The target was an IstB-like ATP-binding protein domain-containing protein from Bacillaceae.

Target sequence, possibly a single domain: MDQQTQLIQLCKDLRLPSIRKMVQDTSNFNHPNQAYEVLLQVLKQEKADRFIRAKQNRIRAANFPQKKLLDELVEEALPE

Starting nanobody, numbered sequentially rather than by an antibody scheme: EVQLVESGGGLVQAGGSLRLSCVASGITFSDKPIAWYRQPPGNERDWVATIFFGDTYYADSVKGRFTVSRDNAKNTLYLQMNSLEPEDTATYYCWDLFTGIWGQGTLVTVSS

Folding the sequences together gives this model.
């Protein structure tokens, strides 16, 4: 039963503080265990995708701006 | 009140394609995390795919064959299923991550 702990660590690794705050408060979800299982799948795939993009960016080189972060999109979409 | 209604299920031959729909009321799908799940006969439900704020994520068993898309004007999430196999036979559900609401499901049967 450490899904929340795994998610918090993934959010730290991925620098997603808004998602981390959302996950820390279980009252954000009517069914937190199931929501956490989906979020684990999503963030594990995001971590793998970022690794691939970082390798490609090093090959291309240069100072390119980063695109908008996933965490910024979650913050915009948080419920009232 | 939030409701999700799946449709588009049916009988299809192996190798075929089918598109499922999930229509929402009481919630706007735009940029909300919605998942597709499936429950094979006599088994537990399995995660299939999620749309999460404009990005899509898939279980390994369906990668390259299934595609999630969204039509915000119709408040509808789609699951395009290609290269169907008998193991894809299941009742397919959409599920809203925040509310925890399930749809009633739509049955997909893939025959060889």
């Amino acid at each position: 039963m450490d899904q929340q702990t795994q998610l918090i660590q993934l959010c730290k690794d991925l620098r997603l503080p808004s998602i981390r705050k959302m996950v820390q408060d279980t009252s954000n979800f009517n069914h937190p265990n199931q929501a956490y299982e989906v979020l684990l799948q999503v963030l594990k795939q995001e971590k793998a995708d970022r690794f691939i993009r970082a390798k490609q960016n090093r090959i291309r080189a240069a100072n390119f701006p980063q695109k908008k972060l996933l965490d910024e999109l979650v913050e915009e979409a948080l419920p009232e | 009140e939030v409701q999700l209604v799946e449709s588009g299920g049916g009988l299809v031959q192996a190798g075929g394609s089918l598109r499922l729909s999930c229509v929402a009321s009481g919630i706007t799908f735009s940029d909300k995390p919605i998942a597709w799940y499936r429950q094979p006969p006599g088994n537990e439900r399995d995660w299939v795919a999620t749309i999460f704020f404009g990005d899509t994520y898939y279980a390994d068993s369906v990668k390259g064959r299934f595609t999630v898309s969204r039509d915000n004007a119709k408040n509808t999430l789609y699951l395009q299923m290609n290269s169907l196999e008998p193991e894809d036979t299941a009742t397919y559900y959409c599920w809203d991550l925040f509310t925890g609401i399930w749809g009633q499901g739509t049955l997909v049967t893939v025959s060889s």

All structures and binding effects described here were inferred by computation, not observed in experiments.

The first variant combined Phe53→Leu and Asp55→Arg in CDR2 with Phe98→Met and Gly100→Asp in CDR3. Binder Phe53 had rested on target Leu70 and Val74, and Phe98 on target Met22 and Phe29. Gly100 had grazed target His31, while Asp55 had no lasting partner. Against the target, the replacements made for a better predicted binder, and this became the parent sequence. Leu53 now met target Ile19, Arg55 formed a salt bridge with target Glu46 despite lying near target Arg53, and Asp100 hydrogen-bonded to target His31. Met98 kept the old contacts, including a backbone hydrogen bond with target Asn30, and added target Asn28. The new polar pairings may have helped, but this variant isolated no single cause.

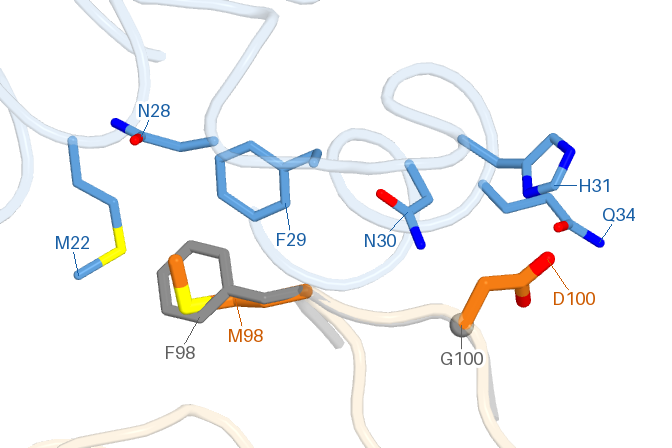
Phe98→Met and Gly100→Asp near target Met22, Phe29 and His31, with the old binder laid onto the new pose, old side chains gray, new ones orange and target residues blue. The close-ups each come from a single predicted structure, whose polar contacts are dashed; the text goes by what most predictions agree on, which may be fewer bonds.

Met98→Phe came next, at the binder position touching target Met22, Asn28 and Phe29. Predicted affinity fell relative to the parent sequence, so Met98 stayed. The variant could not be placed reliably on the target. A flexible methionine probably suited this patch better than a rigid ring, at least alongside the other recent replacements.

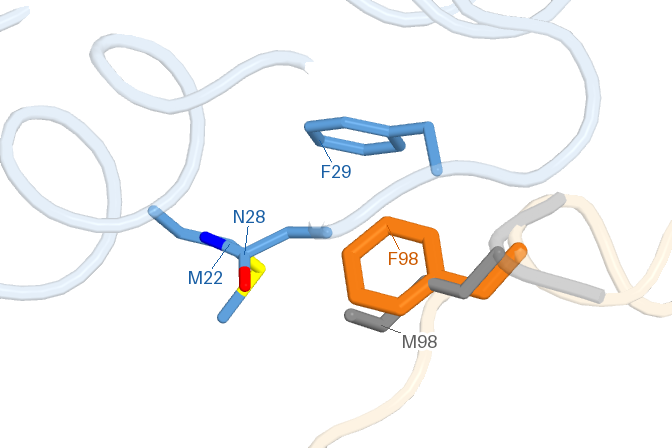
Met98→Phe beside target Met22, Asn28 and Phe29.

The binder was then changed by Arg55→Asn, Tyr57→Phe, Met98→Phe and Asp100→Ser. Arg55 and Tyr57 had both bonded to target Glu46, Met98 had lain against target Met22 and Phe29, and Asp100 had bonded to target His31. What followed for modelled binding was severe impairment, and the variant was set aside. No dependable pose emerged. Removing both the charge and the hydroxyl that engaged Glu46 may have compounded the cost of Phe98.

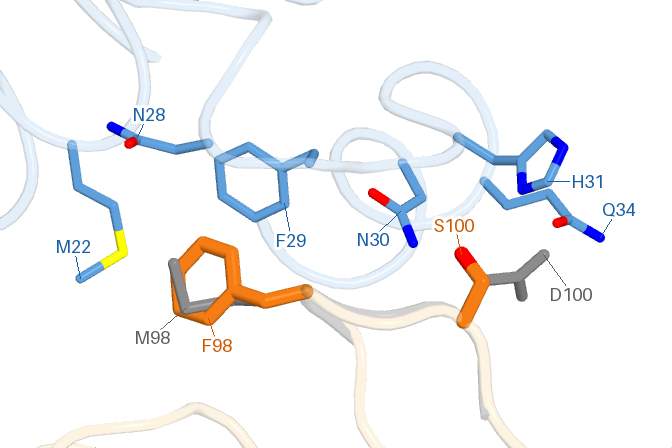
Met98→Phe and Asp100→Ser near target Met22, Phe29 and His31, with the variant laid onto the parent's pose.

Phe52→Tyr and Leu97→Gly altered two hydrophobic binder residues. The former had touched target Ile19, Met22 and Leu39, and the latter target Ala35, Val38 and Leu39. The pair made for a much worse predicted binder and was dropped. The bound geometry was uncertain, but glycine would have stripped a side chain from the helix face, and tyrosine may have pushed a hydroxyl into nonpolar surroundings.

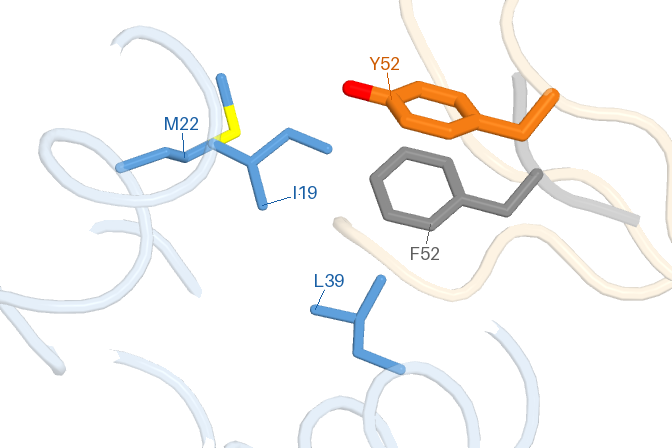
Phe52→Tyr beside target Ile19, Met22 and Leu39.

Another variant carried Thr50→Lys, Arg55→Lys, Tyr58→Ser and Leu97→Ile. On the target, the old residues had respectively touched Val42, paired with Glu46, made a backbone hydrogen bond to Gln45, and covered Ala35, Val38 and Leu39. Computed affinity fell sharply, leaving the parent sequence in place. There was no trustworthy pose to inspect. A lysine charge beside target Val42 was one plausible liability, and the different branching of binder Ile97 another.

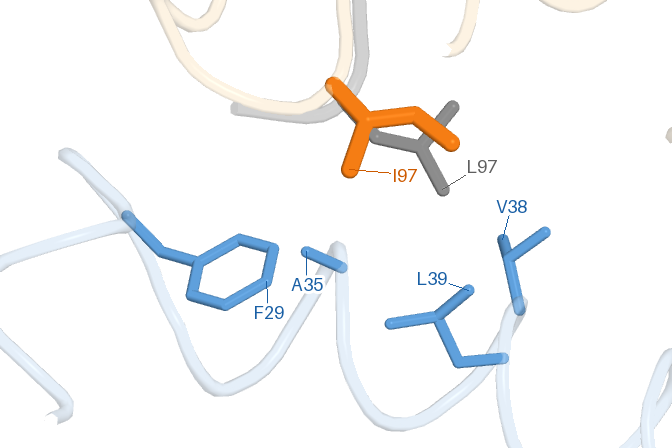
Leu97→Ile near target Ala35, Val38 and Leu39, with the variant superimposed on the parent's pose.

The binder was next changed by Tyr57→His and Asp100→Glu. Tyr57 had lain across target Val42, Gln45 and Glu46, hydrogen-bonding to the last, while Asp100 had bonded to target His31. A large predicted impairment followed, and neither replacement was kept. The complex could not be modelled with confidence. Histidine may have covered the helix less well, or the longer glutamate may have overshot its partner.

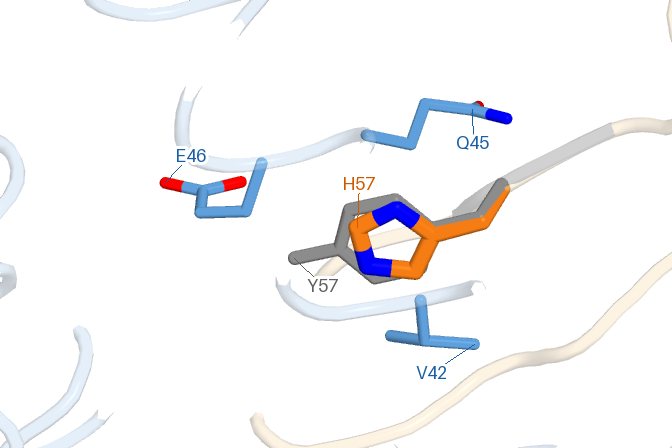
Tyr57→His near target Val42, Gln45 and Glu46, with the variant laid onto the parent's pose.

Phe52→Leu was tried alone, replacing the binder ring that touched target Ile19, Met22 and Leu39. It made for a far better predicted binder and entered the parent sequence. Leu52 retained target Ile19 and Leu39, while binder Pro33 in CDR1 now met target Met22. The smaller side chain probably preserved the hydrophobic match while letting the neighbouring loop settle against the target.

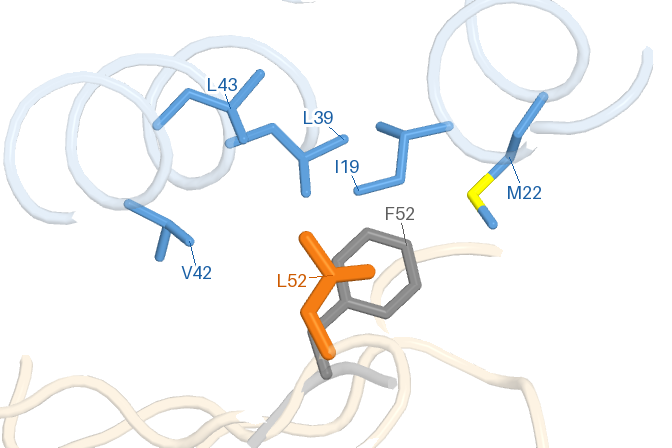
Phe52→Leu among target Ile19, Met22, Leu39, Val42 and Leu43.

Pro33→Ile and Thr50→Arg replaced binder residues resting on target Met22 and Val42, respectively. For this variant, expected affinity fell steeply, and the parent sequence stood. Ile33 touched target Leu39 instead, and binder Arg50 kept Val42 while adding a hydrogen bond to target Gln45. However, binder Leu52 lost target Ile19 and Leu39, and framework Trp47 lost target Gln41. The bulkier residues seemed to have displaced packing that was worth more than the added bond.

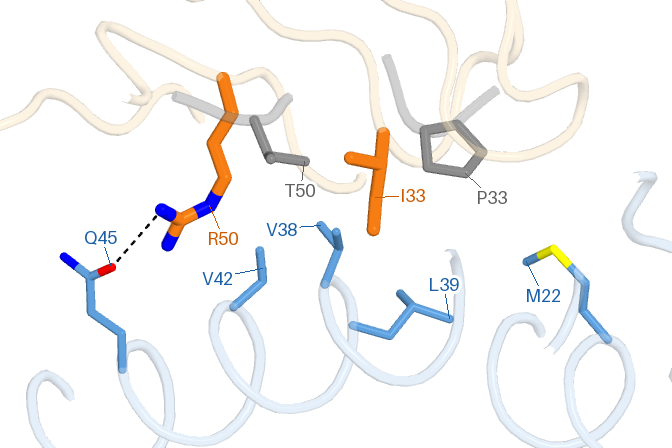
Thr50→Arg and Pro33→Ile near target Met22, Leu39, Val42 and Gln45.

Leu52→Gln and Leu97→Asp changed the binder where it touched target Ile19, Ala35, Val38 and Leu39. What followed was a major loss of predicted binding, and both leucines were retained. No reliable arrangement was found. Burying an amide and a carboxylate against these nonpolar residues would probably have cost their hydration with little in return.

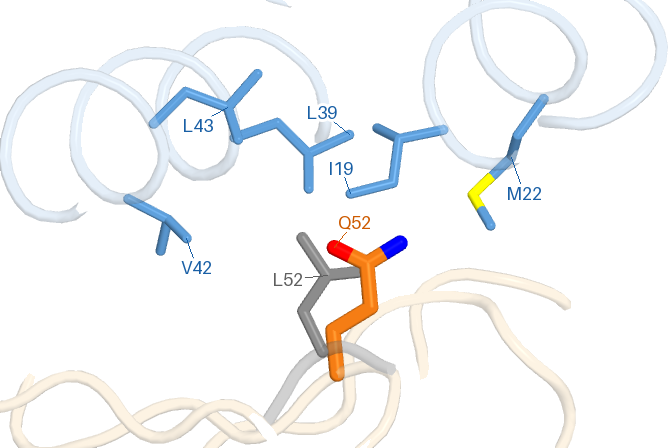
Leu52→Gln near target Ile19, Met22 and Leu39, with the variant overlaid on the parent's pose.

Leu52→Phe was then combined with Arg55→Asn, Met98→Phe and Asp100→Ser. The outgoing residues had engaged the target at Ile19 and Leu39, at Glu46, around Phe29, and at His31, respectively. The set made for a much poorer binder in the predictions and was not adopted. Its placement was unresolved, but the result agreed with the single replacements, which had disfavored phenylalanine at both binder positions 52 and 98.

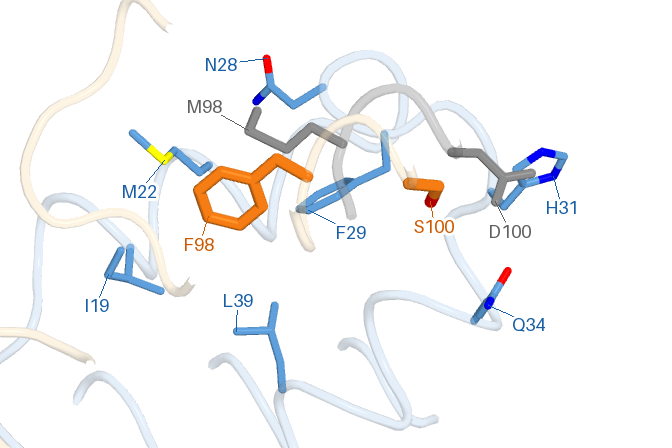
Met98→Phe and Asp100→Ser near target Met22, Asn28, Phe29 and His31.

Tyr57→Phe removed only the hydroxyl from a binder residue that touched target Val42 and Gln45 and hydrogen-bonded to target Glu46. Modelled affinity fell relative to the parent sequence, so tyrosine stayed. Phe57 lay on target Val42, Leu43 and Glu46 without that bond. Nearby contacts also shifted: binder Trp47 moved to target Val42 and Gln45, Thr50 left Val42, and Arg55 no longer packed against Glu46. The hydroxyl appeared to help position CDR2 in this background.

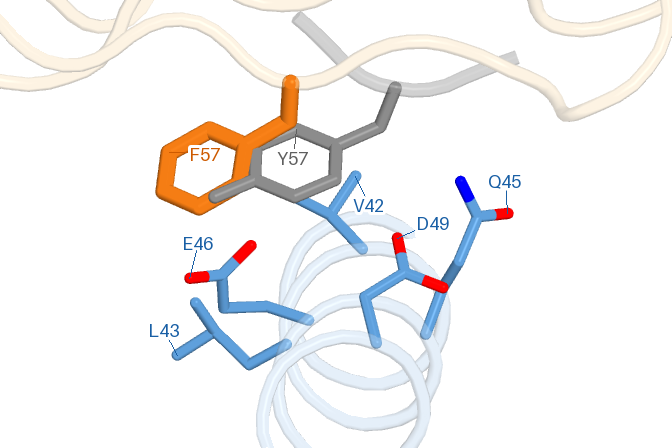
Tyr57→Phe beside target Val42, Leu43, Gln45 and Glu46.

The binder was changed by Ser30→Glu, Leu52→Ile, Arg55→Asp and Met98→Leu. Ser30 had no regular partner, Leu52 had touched target Ile19 and Leu39, Arg55 had paired with target Glu46, and Met98 had spanned target Met22, Asn28 and Phe29. Computed binding was heavily impaired, and the variant was discarded. Glu30 stayed out of contact and Ile52 kept both partners, but Asp55 only brushed target Leu16, and Leu98 lost Met22 and Asn28. Binder Tyr57 also lost its bond to Glu46. Charge reversal near that glutamate and shorter reach at position 98 were both plausible causes.

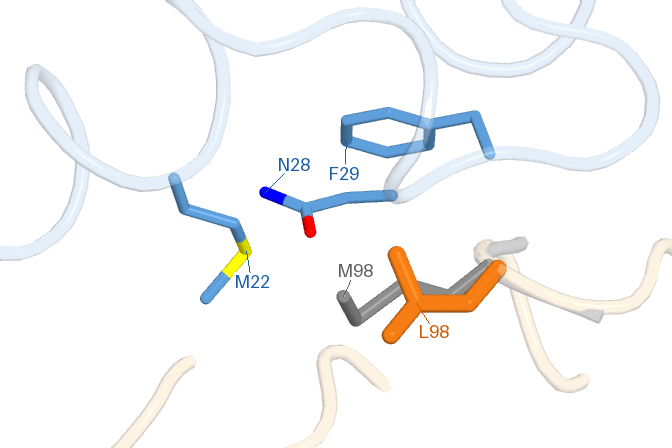
Met98→Leu beside target Met22, Asn28 and Phe29.

Phe29→Ile and Thr50→Leu were tried together. Binder Phe29, in CDR1, had made no persistent contact, whereas Thr50 had touched target Val42. The pair made for a better predicted binder, and both joined the parent sequence. Ile29 remained off the interface, while Leu50 sat on Val42, now joined by binder Trp47, which left target Gln41. Binder Leu52 traded target Leu39 for Met22, Leu53 gained target Ser18, and Arg55 stopped packing against target Glu46. Leucine probably matched the valine better than polar threonine had, though an indirect contribution from Ile29 could not be excluded.

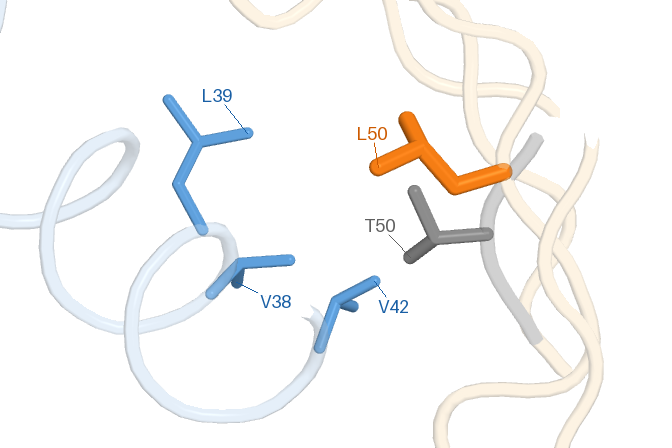
Thr50→Leu beside target Val38, Leu39 and Val42.

Tyr57→Phe was repeated in this new background, where binder Tyr57 touched target Val42, Leu43 and Glu46. Predicted affinity stayed about level, and the parent sequence kept its tyrosine. Phe57 made the same contacts. The hydrogen bond to Glu46 was already absent from this parent, which likely explained why the hydroxyl had mattered before and was dispensable here.

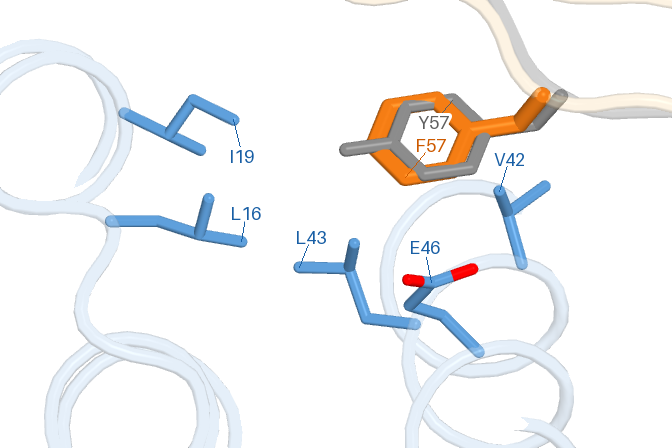
Tyr57→Phe among target Leu16, Ile19, Val42, Leu43 and Glu46.

Lys32→Arg changed a binder CDR1 residue with no sustained target contact. What followed for modelled binding was essentially no net effect, and Lys32 was retained. Arg32 found no partner either, although binder Leu52 regained target Leu39. Conserving the charge outside the interface presumably altered little.

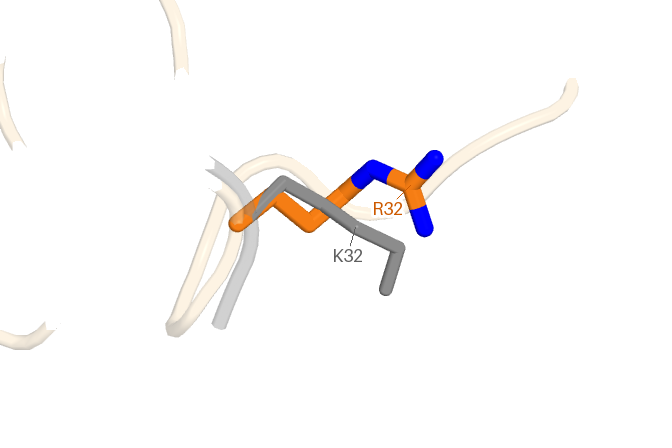
Lys32→Arg, with no target residue close enough to be drawn.

A further variant carried Leu52→Tyr, Tyr57→Val, Met98→Leu and Asp100→Arg. Leu52 had touched target Ile19 and Met22; Tyr57, target Val42, Leu43 and Glu46; Met98, target Met22 and Phe29; and Asp100, target His31. These replacements made for a far worse predicted binder and were rejected. The nanobody adopted a different pose. Tyr52 spread over target Ile19, Leu39, Val42 and Leu43, Val57 moved to target Val38 and Gln41, Leu98 moved to target Ile19, and Arg100 bonded to target Asn28 and His31. Reshaping so many anchors probably undid the earlier fit, including the backbone pairing with target Asn30.

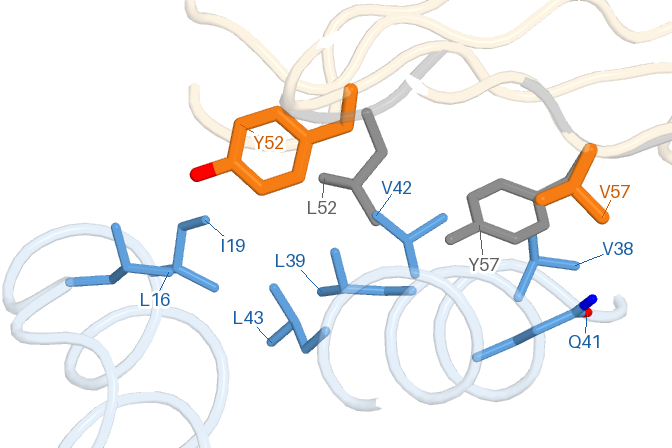
Leu52→Tyr and Tyr57→Val near target Ile19, Val38, Leu39 and Val42, with the old binder laid onto the new pose.

Arg55→Pro was paired with Asp100→Val. Binder Arg55 by then lay on target Leu16, near the like charge of target Arg50, and Asp100 still hydrogen-bonded to target His31. Expected affinity fell greatly, and the parent sequence was unchanged. Pro55 scarcely reached Leu16, and Val100 touched His31 without bonding. Among other shifts, binder Tyr58 lost its backbone bond to target Gln45, and Leu52 lost target Met22. Proline may have distorted CDR2, while valine's side chain could not replace the polar link in CDR3.

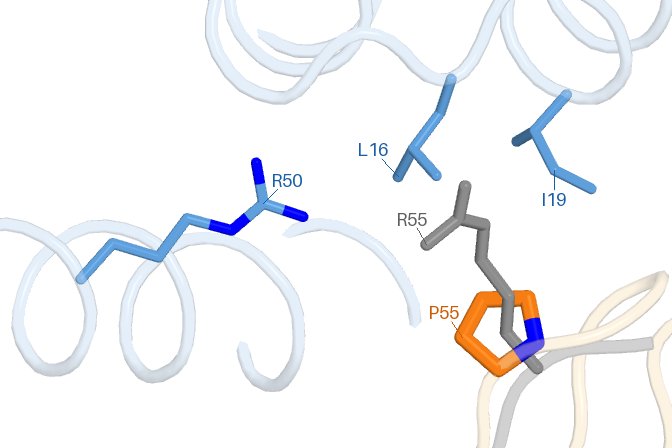
Arg55→Pro beside target Leu16, Ile19 and Arg50.

The best design overall carried Phe29→Ile, Thr50→Leu, Phe52→Leu, Phe53→Leu, Asp55→Arg, Phe98→Met and Gly100→Asp. It was predicted to bind far better than the starting nanobody, with a confidently modelled interface.

Final sequence: EVQLVESGGGLVQAGGSLRLSCVASGITISDKPIAWYRQPPGNERDWVALILLGRTYYADSVKGRFTVSRDNAKNTLYLQMNSLEPEDTATYYCWDLMTDIWGQGTLVTVSS

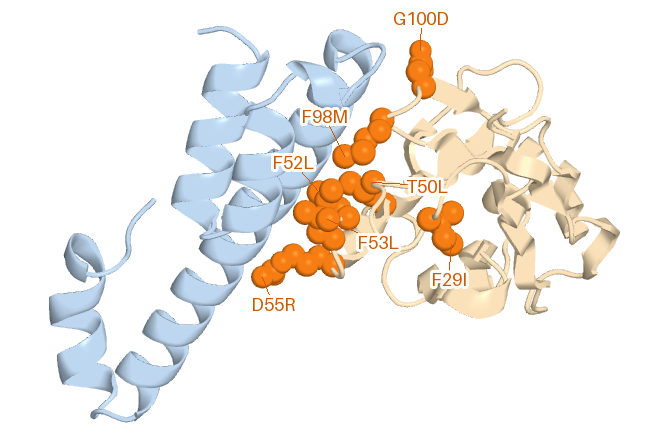
The whole final complex, with the target pale blue, the binder pale orange and side chains that differ from the start shown as orange spheres.

Taken together, the predictions favored medium-sized aliphatic side chains against the target's hydrophobic helix faces. Binder Leu50 covered target Val42, Leu52 covered target Ile19 and Met22, Leu53 met target Ser18 and Ile19, and Leu97 met target Ala35 and Leu39, with binder Pro33, Trp47 and Trp95 packing around them. The clearest individual preferences were leucine over phenylalanine at binder position 52, and flexible methionine over phenylalanine at 98, facing target Met22 and Phe29. Position 57 did best with a large aromatic ring, whose hydroxyl seemed to matter only when it bonded to target Glu46.

Around this core, the favored design kept binder Asp100 bonded to target His31, backbone hydrogen bonds to target Asn30 and Gln45, and a salt bridge from framework Lys63 to target Asp49. It also kept binder Arg55, although neither that residue nor Asp100 was tested alone. The predictions disfavored variants with a positive charge at binder position 50, polar or aromatic residues at 52, aspartate or proline at 55, smaller residues at 57, or glycine or aspartate at 97. Most of those warnings came from combined replacements, so they applied less firmly to any one residue.